The target is the Sll7044 protein from Cyanophyceae.

Target sequence: MKIVVFNGKGGVGKSTIAANLAVISASPLLDADPQATCCYWADRRGSNSPEVVDVSLGRVAIRLKALERAIVDLPGASVPGVHDALSVADVVLVPVVYDQATLDALPATLELARNAHRPTTMLLNRLHPRAHADGIVTSLAPLNVPICLTPVRERASHRDWWSQGLVAADFPDTDAGGDILQIWQWLQTQNYA

Starting minibinder sequence: SRRRISPAEDREAMRILGEVFEGKGDEEEILRAMRHLKRAVDPRGKALLNLFEFAYPKWKAAQ

In silico complex, binder last:
Amino acid sequence: MKIVVFNGKGGVGKSTIAANLAVISASPLLDADPQATCCYWADRRGSNSPEVVDVSLGRVAIRLKALERAIVDLPGASVPGVHDALSVADVVLVPVVYDQATLDALPATLELARNAHRPTTMLLNRLHPRAHADGIVTSLAPLNVPICLTPVRERASHRDWWSQGLVAADFPDTDAGGDILQIWQWLQTQNYA
Amino acid sequence: SRRRISPAEDREAMRILGEVFEGKGDEEEILRAMRHLKRAVDPRGKALLNLFEFAYPKWKAAQ
């Protein structure tokens, strides 16, 4: 499965989601973000599992076409080259933080994904630990874009893991790691051929 | 008298470490895992011990 992680608004935790999916799926991770956030994480990790590759945005489509599976961390902005990268995805995964600024920007991100003519799904990220995901999922239903029912919750452990070259997916027996496993399993059932 | 950690020992250490990162688990179990890892001679065992040494003070402070 080729998953392209994208939101045109920054600050939604794209790199963390991309790294979690790369770990849980045992897929190469293509870091196309100029900030190289995933590459710095890989340096701290000190492991080739997963392989993390720095890729310029203009070369993502070519690199992705040559792979059977990959996770791509795109820039957190709408810039030239994003459309081509989105157009070669099996699915465009859109992390969503449930705050007003992110929700206000969300229709523009979904329009970019729609114009790429690829399956698109939303994933709640940084959800408050006590927030009920089902009500939020219901409130997003009018956007007519699928949303994974399992959220990624805001946790100090995500920050601590990141600082050590780890992610929740490294700990599948924890609540956080179990959520990543459920998200990955759900994506596999969606038949994004 | 220790050797390279086995895959089973790796999985058990990772299980306990996951609890520690989330402020859960039993202190006696955590300290036992750390003592066991101190006897490991391989790079993986040493890396696991380093992760426990990072996480344990944060865990202890949160109790």
């Amino acid at each position: 499965m080729k998953i392209v992680v994208f939101n045109g608004k920054g600050g939604v935790g794209k790199s963390t989601i991309a790294a979690n999916l790369a770990v849980i799926s045992a897929s190469p991770l293509l870091d196309a973000d100029p900030q190289a956030t995933c590459c710095y994480w890989a340096d701290r990790r000190g492991s080739n599992s997963p392989e993390v590759v720095d890729v310029s945005l203009g070369r993502v489509a070519i690199r992705l076409k040559a792979l059977e599976r990959a996770i791509v961390d795109l820039p957190g902005a709408s810039v030239p080259g994003v459309h081509d990268a989105l157009s070669v995805a099996d699915v465009v995964l859109v992390p969503v933080v449930y705050d007003q600024a992110t929700l206000d920007a969300l229709p523009a991100t979904l329009e970019l994904a729609r114009n790429a003519h690829r399956p698109t799904t939303m994933l709640l990220n940084r959800l408050h630990p006590r927030a009920h995901a089902d009500g939020i999922v219901t409130s997003l239903a009018p956007l007519n874009v699928p949303i994974c029912l399992t959220p990624v919750r805001e946790r100090a452990s995500h920050r601590d893991w990141w600082s050590q070259g780890l992610v929740a997916a490294d700990f599948p027996d924890t609540d956080a790691g179990g959520d990543i496993l459920q998200i990955w399993q759900w994506l596999q059932t969606q038949n994004y051929a | 008298s220790r050797r390279r950690i086995s895959p089973a020992e790796d999985r058990e250490a990772m299980r306990i470490l996951g609890e520690v990162f989330e402020g859960k688990g039993d202190e006696e179990e955590i300290l036992r895992a750390m003592r066991h890892l101190k006897r490991a001679v391989d790079p993986r065992g040493k890396a696991l011990l380093n992760l426990f040494e990072f996480a344990y003070p944060k865990w202890k402070a949160a109790q």

All structures and binding outcomes here were computed from modelled interfaces, not measured.

Trial 1 applied p.Phe21Ala/p.Ala47Arg to the starting design, the first parent. The binder's Phe21, in helix 1, lay against target Asp160, Trp161, Leu166 and Phe171; its Ala47, in helix 3, had no stable partner. Predicted binding was essentially unchanged, and the parent was kept. Ala21 retained only target Trp161, while Arg47 hydrogen-bonded to the backbone of target Gln164, perhaps offsetting the lost packing.

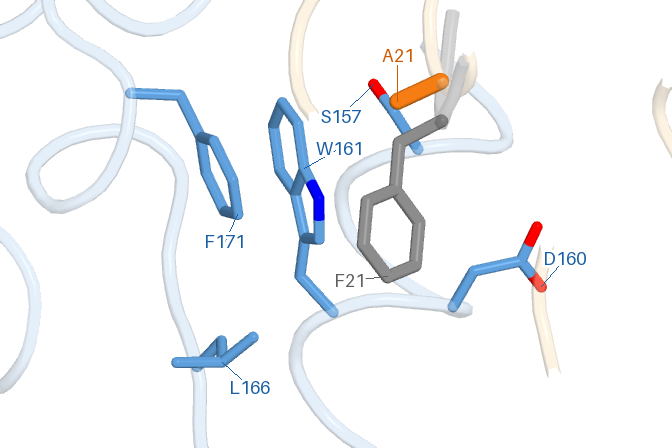
The p.Phe21Ala swap, with the old side chain gray, the new one orange, and target residues including Trp161 and Phe171 blue. Dashes in these pictures mark polar contacts in a single prediction; the text goes by what most predictions agree on, which may be fewer bonds.

Trial 2 made p.Glu22Asn/p.Phe54Trp. Glu22, in helix 1, formed a salt bridge with target Arg155 and touched Trp161 and Thr174; Phe54, in helix 3, met target Gln164. The variant scored far below the parent. It could not be placed reliably on the target, so contacts offered no explanation.

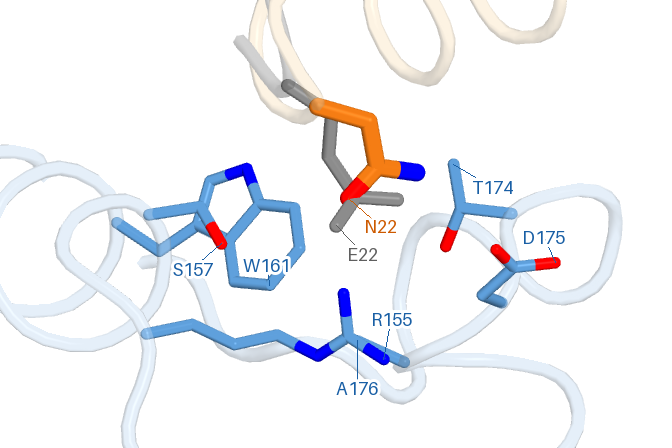
The p.Glu22Asn swap, overlaid on the parent's pose, near target Arg155, Trp161 and Thr174.

Trial 3 altered helix 1 with p.Met14His/p.Gly18Phe. Met14 rested on target Phe171, and Gly18 grazed target Phe171 and Thr174. A large predicted loss followed, with no dependable binding arrangement. Histidine's polarity or crowding by the added phenyl ring may have been responsible.

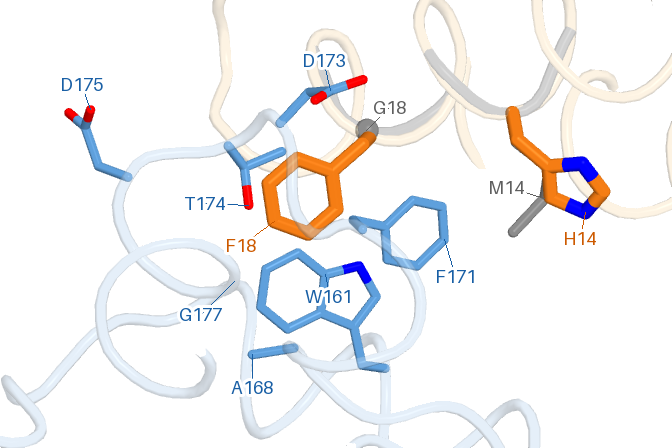
The p.Met14His/p.Gly18Phe swaps, overlaid on the parent's pose, near target Phe171 and Thr174.

Trial 4 combined p.Arg3Phe/p.Phe54Leu. The binder's loop residue Arg3 had no lasting contact, while Phe54 touched target Gln164. Predicted binding improved, and this became the parent. The binder shifted: Leu54 met target Asp160, binder Asn50 hydrogen-bonded to target Gln164, and binder Glu22 lost its salt bridge. Phe3 found no partner, making position 54 the likelier cause, though neither swap was isolated.

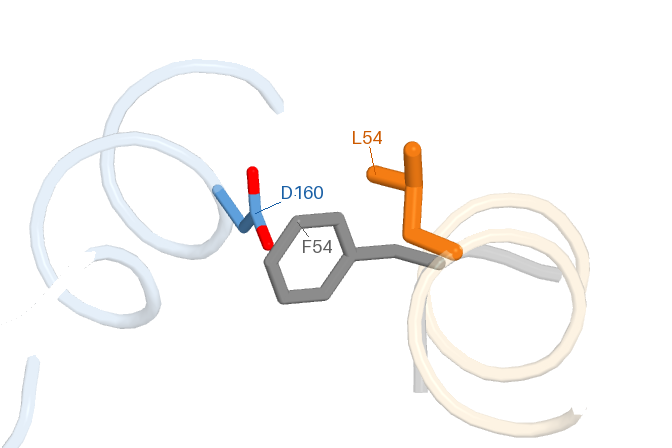
The p.Phe54Leu swap beside target Asp160, with the old binder overlaid on the new pose.

Trial 5 introduced p.Phe21Leu/p.Glu22Arg/p.Leu48Tyr. Phe21 contacted target Trp161 and Phe171, Glu22 engaged target Thr174 and Asp175, and Leu48, in helix 3, brushed target Leu166. Predicted binding was sharply reduced. Without a trustworthy pose, the loss could not be traced to any one swap.

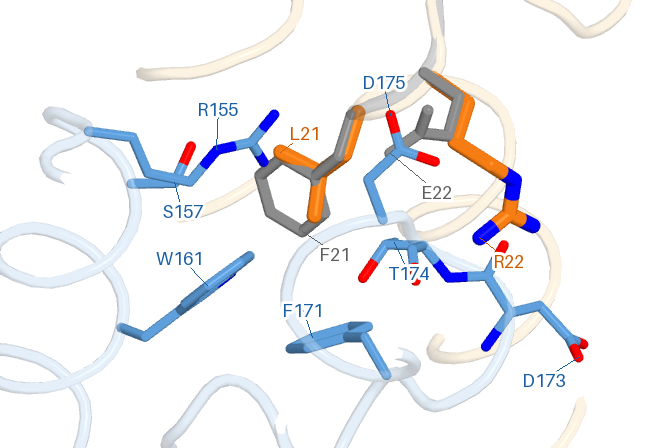
The p.Phe21Leu/p.Glu22Arg swaps, overlaid on the parent's pose, near target Trp161, Phe171 and Asp175.

In trial 6, p.Leu17Tyr/p.Arg44Gly replaced a helix 1 leucine lying against target Phe171 and a helix 3 arginine skimming target Leu166. The predicted loss was large, and the binder's placement uncertain. Tyrosine may have been too bulky, or flexible glycine may have weakened the helix.

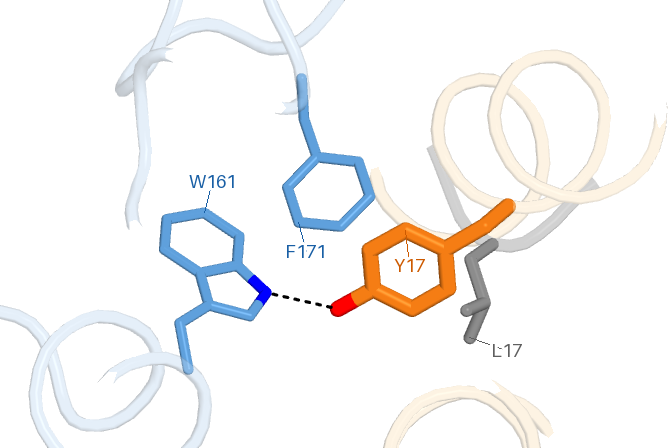
The p.Leu17Tyr swap beside target Trp161 and Phe171.

Trial 7 tested p.Glu22Asn alone. Glu22 touched target Thr174 and hydrogen-bonded to the backbone of target Asp175, despite their like charges. The variant scored below the parent. Asn22 kept the Thr174 contact but bonded to the backbone of target Asp173 instead. Glutamate's reach or charge apparently outweighed the nearby repulsion.

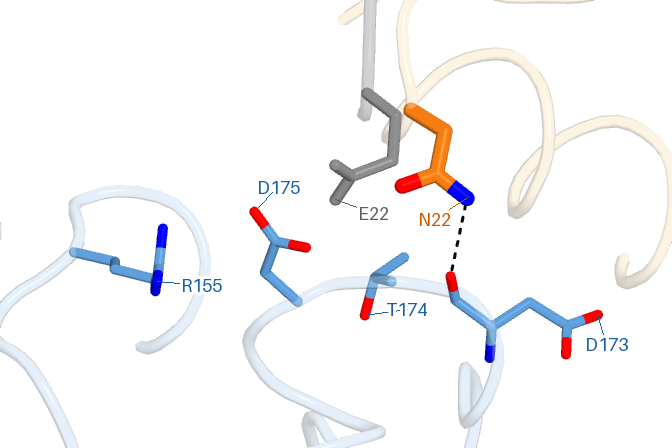
The p.Glu22Asn swap beside target Asp173, Thr174 and Asp175.

Trial 8 made p.Leu51Ala in helix 3, where the leucine contacted target Asp160, Trp161, Gln164 and Leu166. A large predicted gain made this the parent. Ala51 sat against target Gln164 and formed a backbone hydrogen bond with it. The pose shifted, bringing binder Met14 and Phe21 onto target Leu166 and letting binder Arg44 hydrogen-bond to the backbone of target Arg45. Despite its many contacts, leucine had probably wedged the surfaces apart.

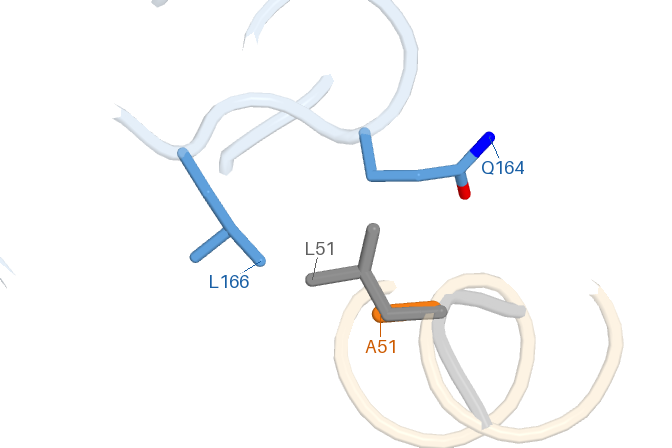
The p.Leu51Ala swap near target Gln164 and Leu166, with the old binder overlaid on the new pose.

Trial 9 combined p.Phe21Ser/p.Leu54Phe/p.Ala55Phe. Phe21 touched target Trp161, Leu166 and Phe171, Leu54 met target Asp160 and Gln164, and neighbouring Ala55 had no regular partner. The variant scored above the parent and replaced it. Ser21 hydrogen-bonded to target Trp161, Phe54 kept leucine's partners, and Phe55 covered target Asp160 and Trp161, although binder Ala51 lost its hydrogen bond. Shrinking position 21 plausibly made room for a ring arriving from helix 3, but no swap could be credited alone.

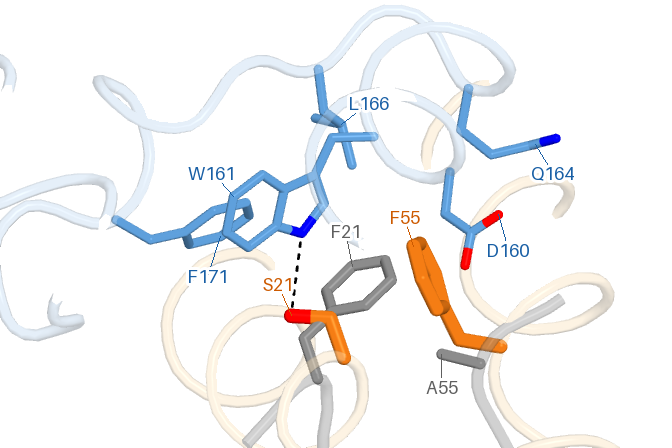
The p.Phe21Ser/p.Ala55Phe swaps around target Asp160 and Trp161.

Trial 10 made p.Gly18Phe/p.Ala47Met/p.Asn50His. Gly18 lightly touched target Phe171; in helix 3, Ala47 rested on target Arg45 and Asn50 grazed target Gln164. Predicted binding was greatly reduced. Phe18 reached target Trp161, Phe171 and Thr174, and the other swaps kept their partners, but binder Arg44 lost its packing against target Gly46 and Ser47. As suspected in trial 3, bulk at position 18 may have displaced the binder.

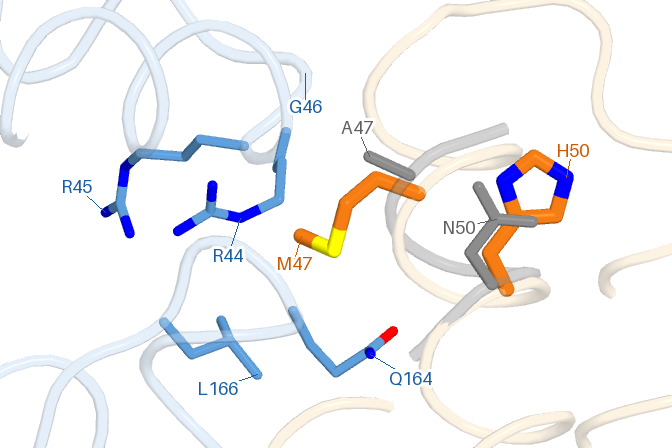
The p.Ala47Met/p.Asn50His swaps near target Arg45 and Gln164.

Trial 11 introduced p.Arg2Lys/p.Ala47Arg/p.Asn50Glu. Loop residue Arg2 had no stable contact, Ala47 met target Arg45, and Asn50 brushed target Gln164. Together the swaps were predicted to diminish binding. Arg47 hydrogen-bonded to the backbone of target Asp43 and lay against target Arg44 and Arg45; Lys2 and Glu50 gained nothing. Clustering positive charges may have cost more than the bond returned.

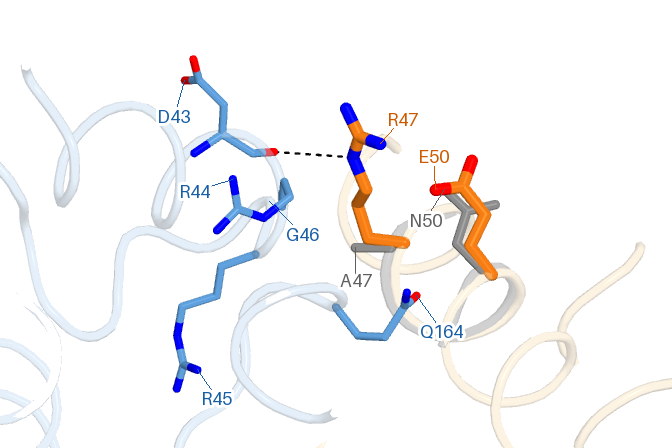
The p.Ala47Arg/p.Asn50Glu swaps near target Asp43, Arg44, Arg45 and Gln164.

Trial 12 tested p.Ala51Ile, where alanine touched target Gln164. The result was a predicted loss. Ile51 also reached target Leu166, but binder Ala47 left target Arg45. Like leucine, isoleucine seemed too large to let helix 3 settle.

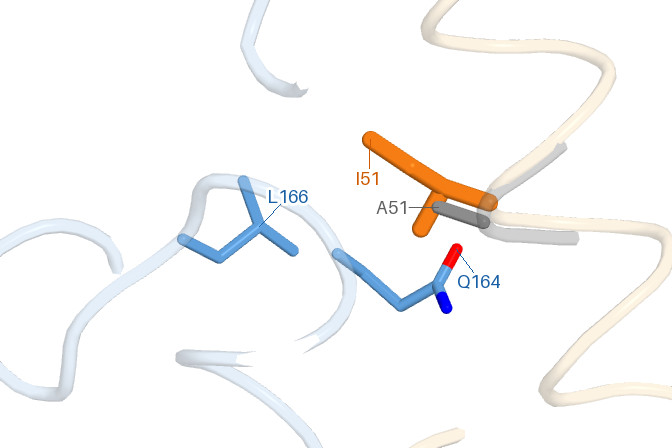
The p.Ala51Ile swap beside target Gln164 and Leu166.

Trial 13 paired p.Ala47Gln/p.Phe54His. Ala47 contacted target Arg45, and Phe54 spanned target Asp160 and Gln164. This scored far below the parent. Gln47 added contact with target Arg44, while His54 kept only target Gln164. The smaller, more polar ring may have covered the target helix poorly, though glutamine could also have contributed.

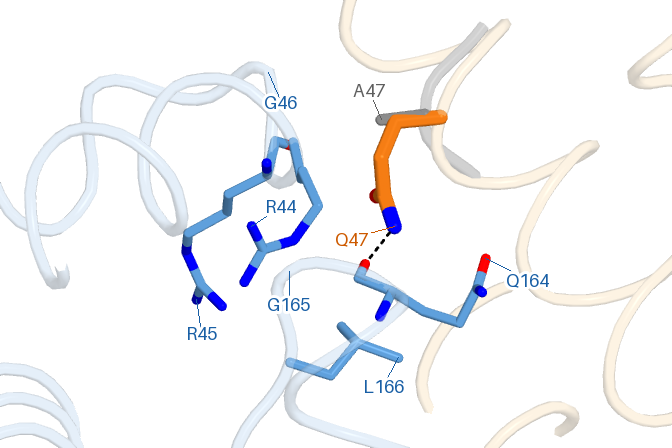
The p.Ala47Gln swap beside target Arg44 and Arg45.

In trial 14, p.Ala47Asp/p.Asn50Ser replaced the alanine against target Arg45 and the asparagine skimming target Gln164. The predicted loss was large. Both new residues made only glancing contact, with no salt bridge from Asp47. Binder Arg44 lost its hydrogen bond to target Arg45, and binder Met14 left target Leu166, suggesting a disturbance across both contacting helices.

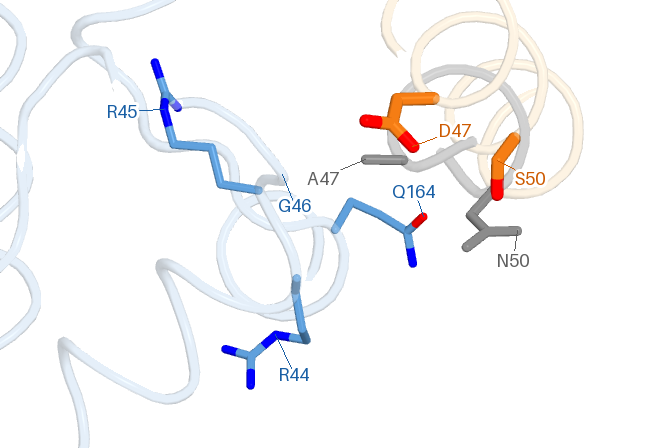
The p.Ala47Asp/p.Asn50Ser swaps near target Arg45, Gly46 and Gln164.

Trial 15 made p.Lys58His in helix 3, where the lysine by then only grazed target Asp160. Predicted binding was about the same, and the parent stayed. His58 had no persistent contact, suggesting that lysine contributed little in this pose.

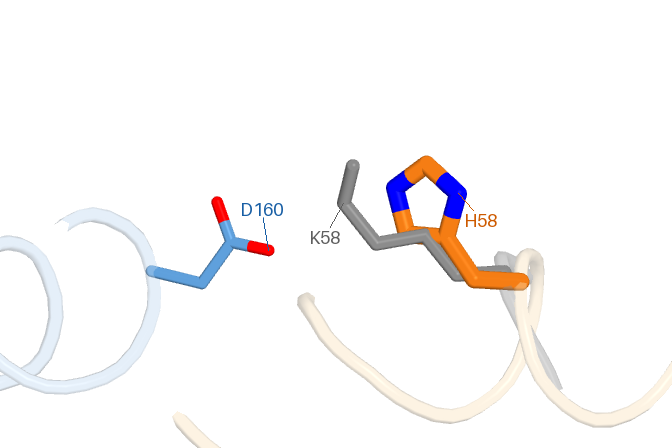
The p.Lys58His swap near target Asp160.

Trial 16 combined p.Arg44Ala/p.Lys58Glu. Binder Arg44 hydrogen-bonded to the backbones of target Arg45 and Gly46 and lay along Gly46 and Ser47; Lys58 brushed target Asp160. The pair was predicted to diminish binding greatly. Ala44 scarcely reached target Gly46, Glu58 had no partner, and binder Ala47 left target Arg45. Losing arginine's hold on the target loop was the likelier cause, though Glu58 might also have repelled target Asp160.

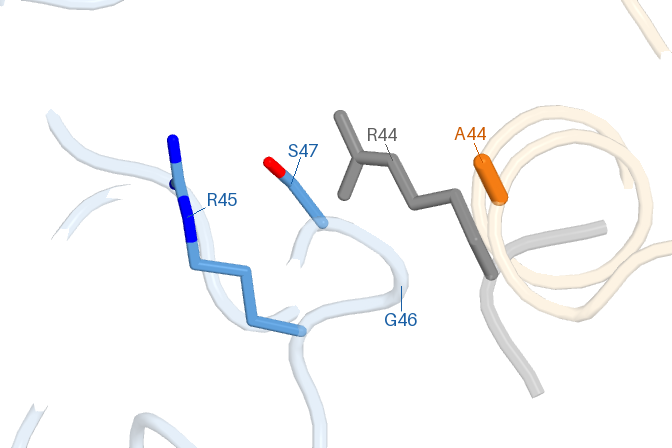
The p.Arg44Ala swap beside target Arg45, Gly46 and Ser47.

Trial 17 altered helix 3 with p.Pro43Tyr/p.Ala47Asn/p.Phe54Asn. Pro43 grazed target Gly46, Ala47 met target Arg45, and Phe54 covered target Asp160 and Gln164. A large predicted loss resulted. Tyr43 found no partner, Asn47 traded its packing for a hydrogen bond to the backbone of target Arg44, and Asn54 retained only target Gln164. The lost packing probably outweighed the new bond.

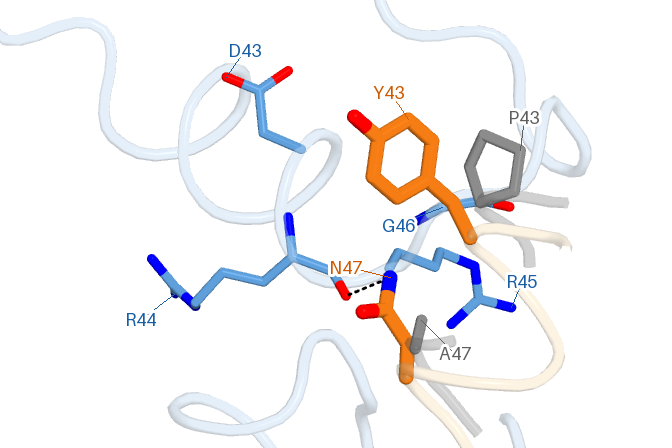
The p.Pro43Tyr/p.Ala47Asn swaps near target Arg44, Arg45 and Gly46.

Trial 18 made p.Arg32Ala/p.Lys38Glu in helix 2, where neither residue steadily touched the target. Predicted binding was effectively unchanged, so the parent was retained. The replacements also stayed off the interface, presumably why their altered charge mattered little.

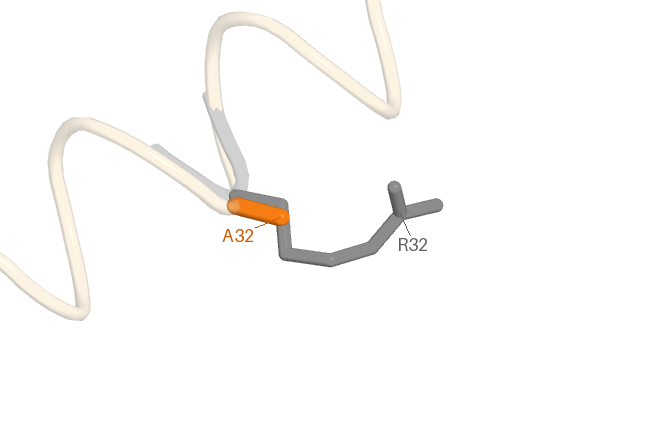
The p.Arg32Ala swap, with no target residue close enough to be drawn.

The best design overall came from trial 9 and carried p.Arg3Phe/p.Phe21Ser/p.Leu51Ala/p.Ala55Phe, position 54 having returned to phenylalanine. It scored far above the start, with a confidently modelled interface.

Final sequence: SRFRISPAEDREAMRILGEVSEGKGDEEEILRAMRHLKRAVDPRGKALLNAFEFFYPKWKAAQ

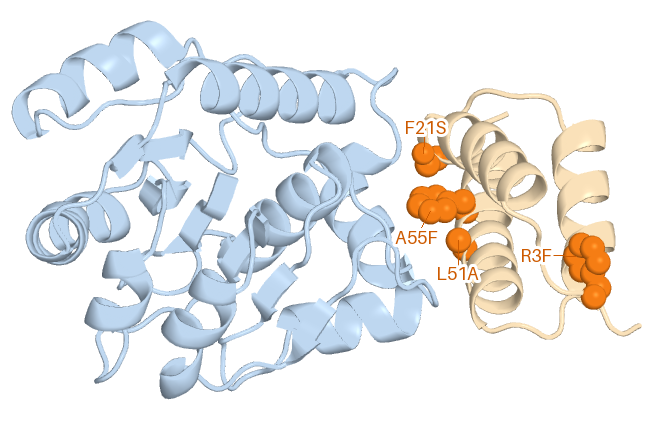
The final complex, with the target pale blue, the binder pale orange, and side chains differing from the start as orange spheres.

On binder helix 1, the predictions favored hydrophobic Met14 and Leu17 against target Phe171, and glutamate over asparagine at 22, beside target Thr174. Target Trp161 was well served by the combination of a small hydrogen-bonding Ser21 and an aromatic Phe55. Elsewhere on helix 3, they favored Arg44 along the target's Arg45 to Ser47 stretch, phenylalanine or leucine at 54 over target Asp160 and Gln164, and, most clearly, a small alanine at 51 facing target Gln164.

The predictions argued against bulk at binder position 51. Less certainly, because those swaps came in groups, they also disfavored a ring at 18, tryptophan or polar residues at 54, shortening Arg44, and replacing Ala47 once it rested on target Arg45. Extra contacts at one position often brought a predicted loss when they cost contacts elsewhere.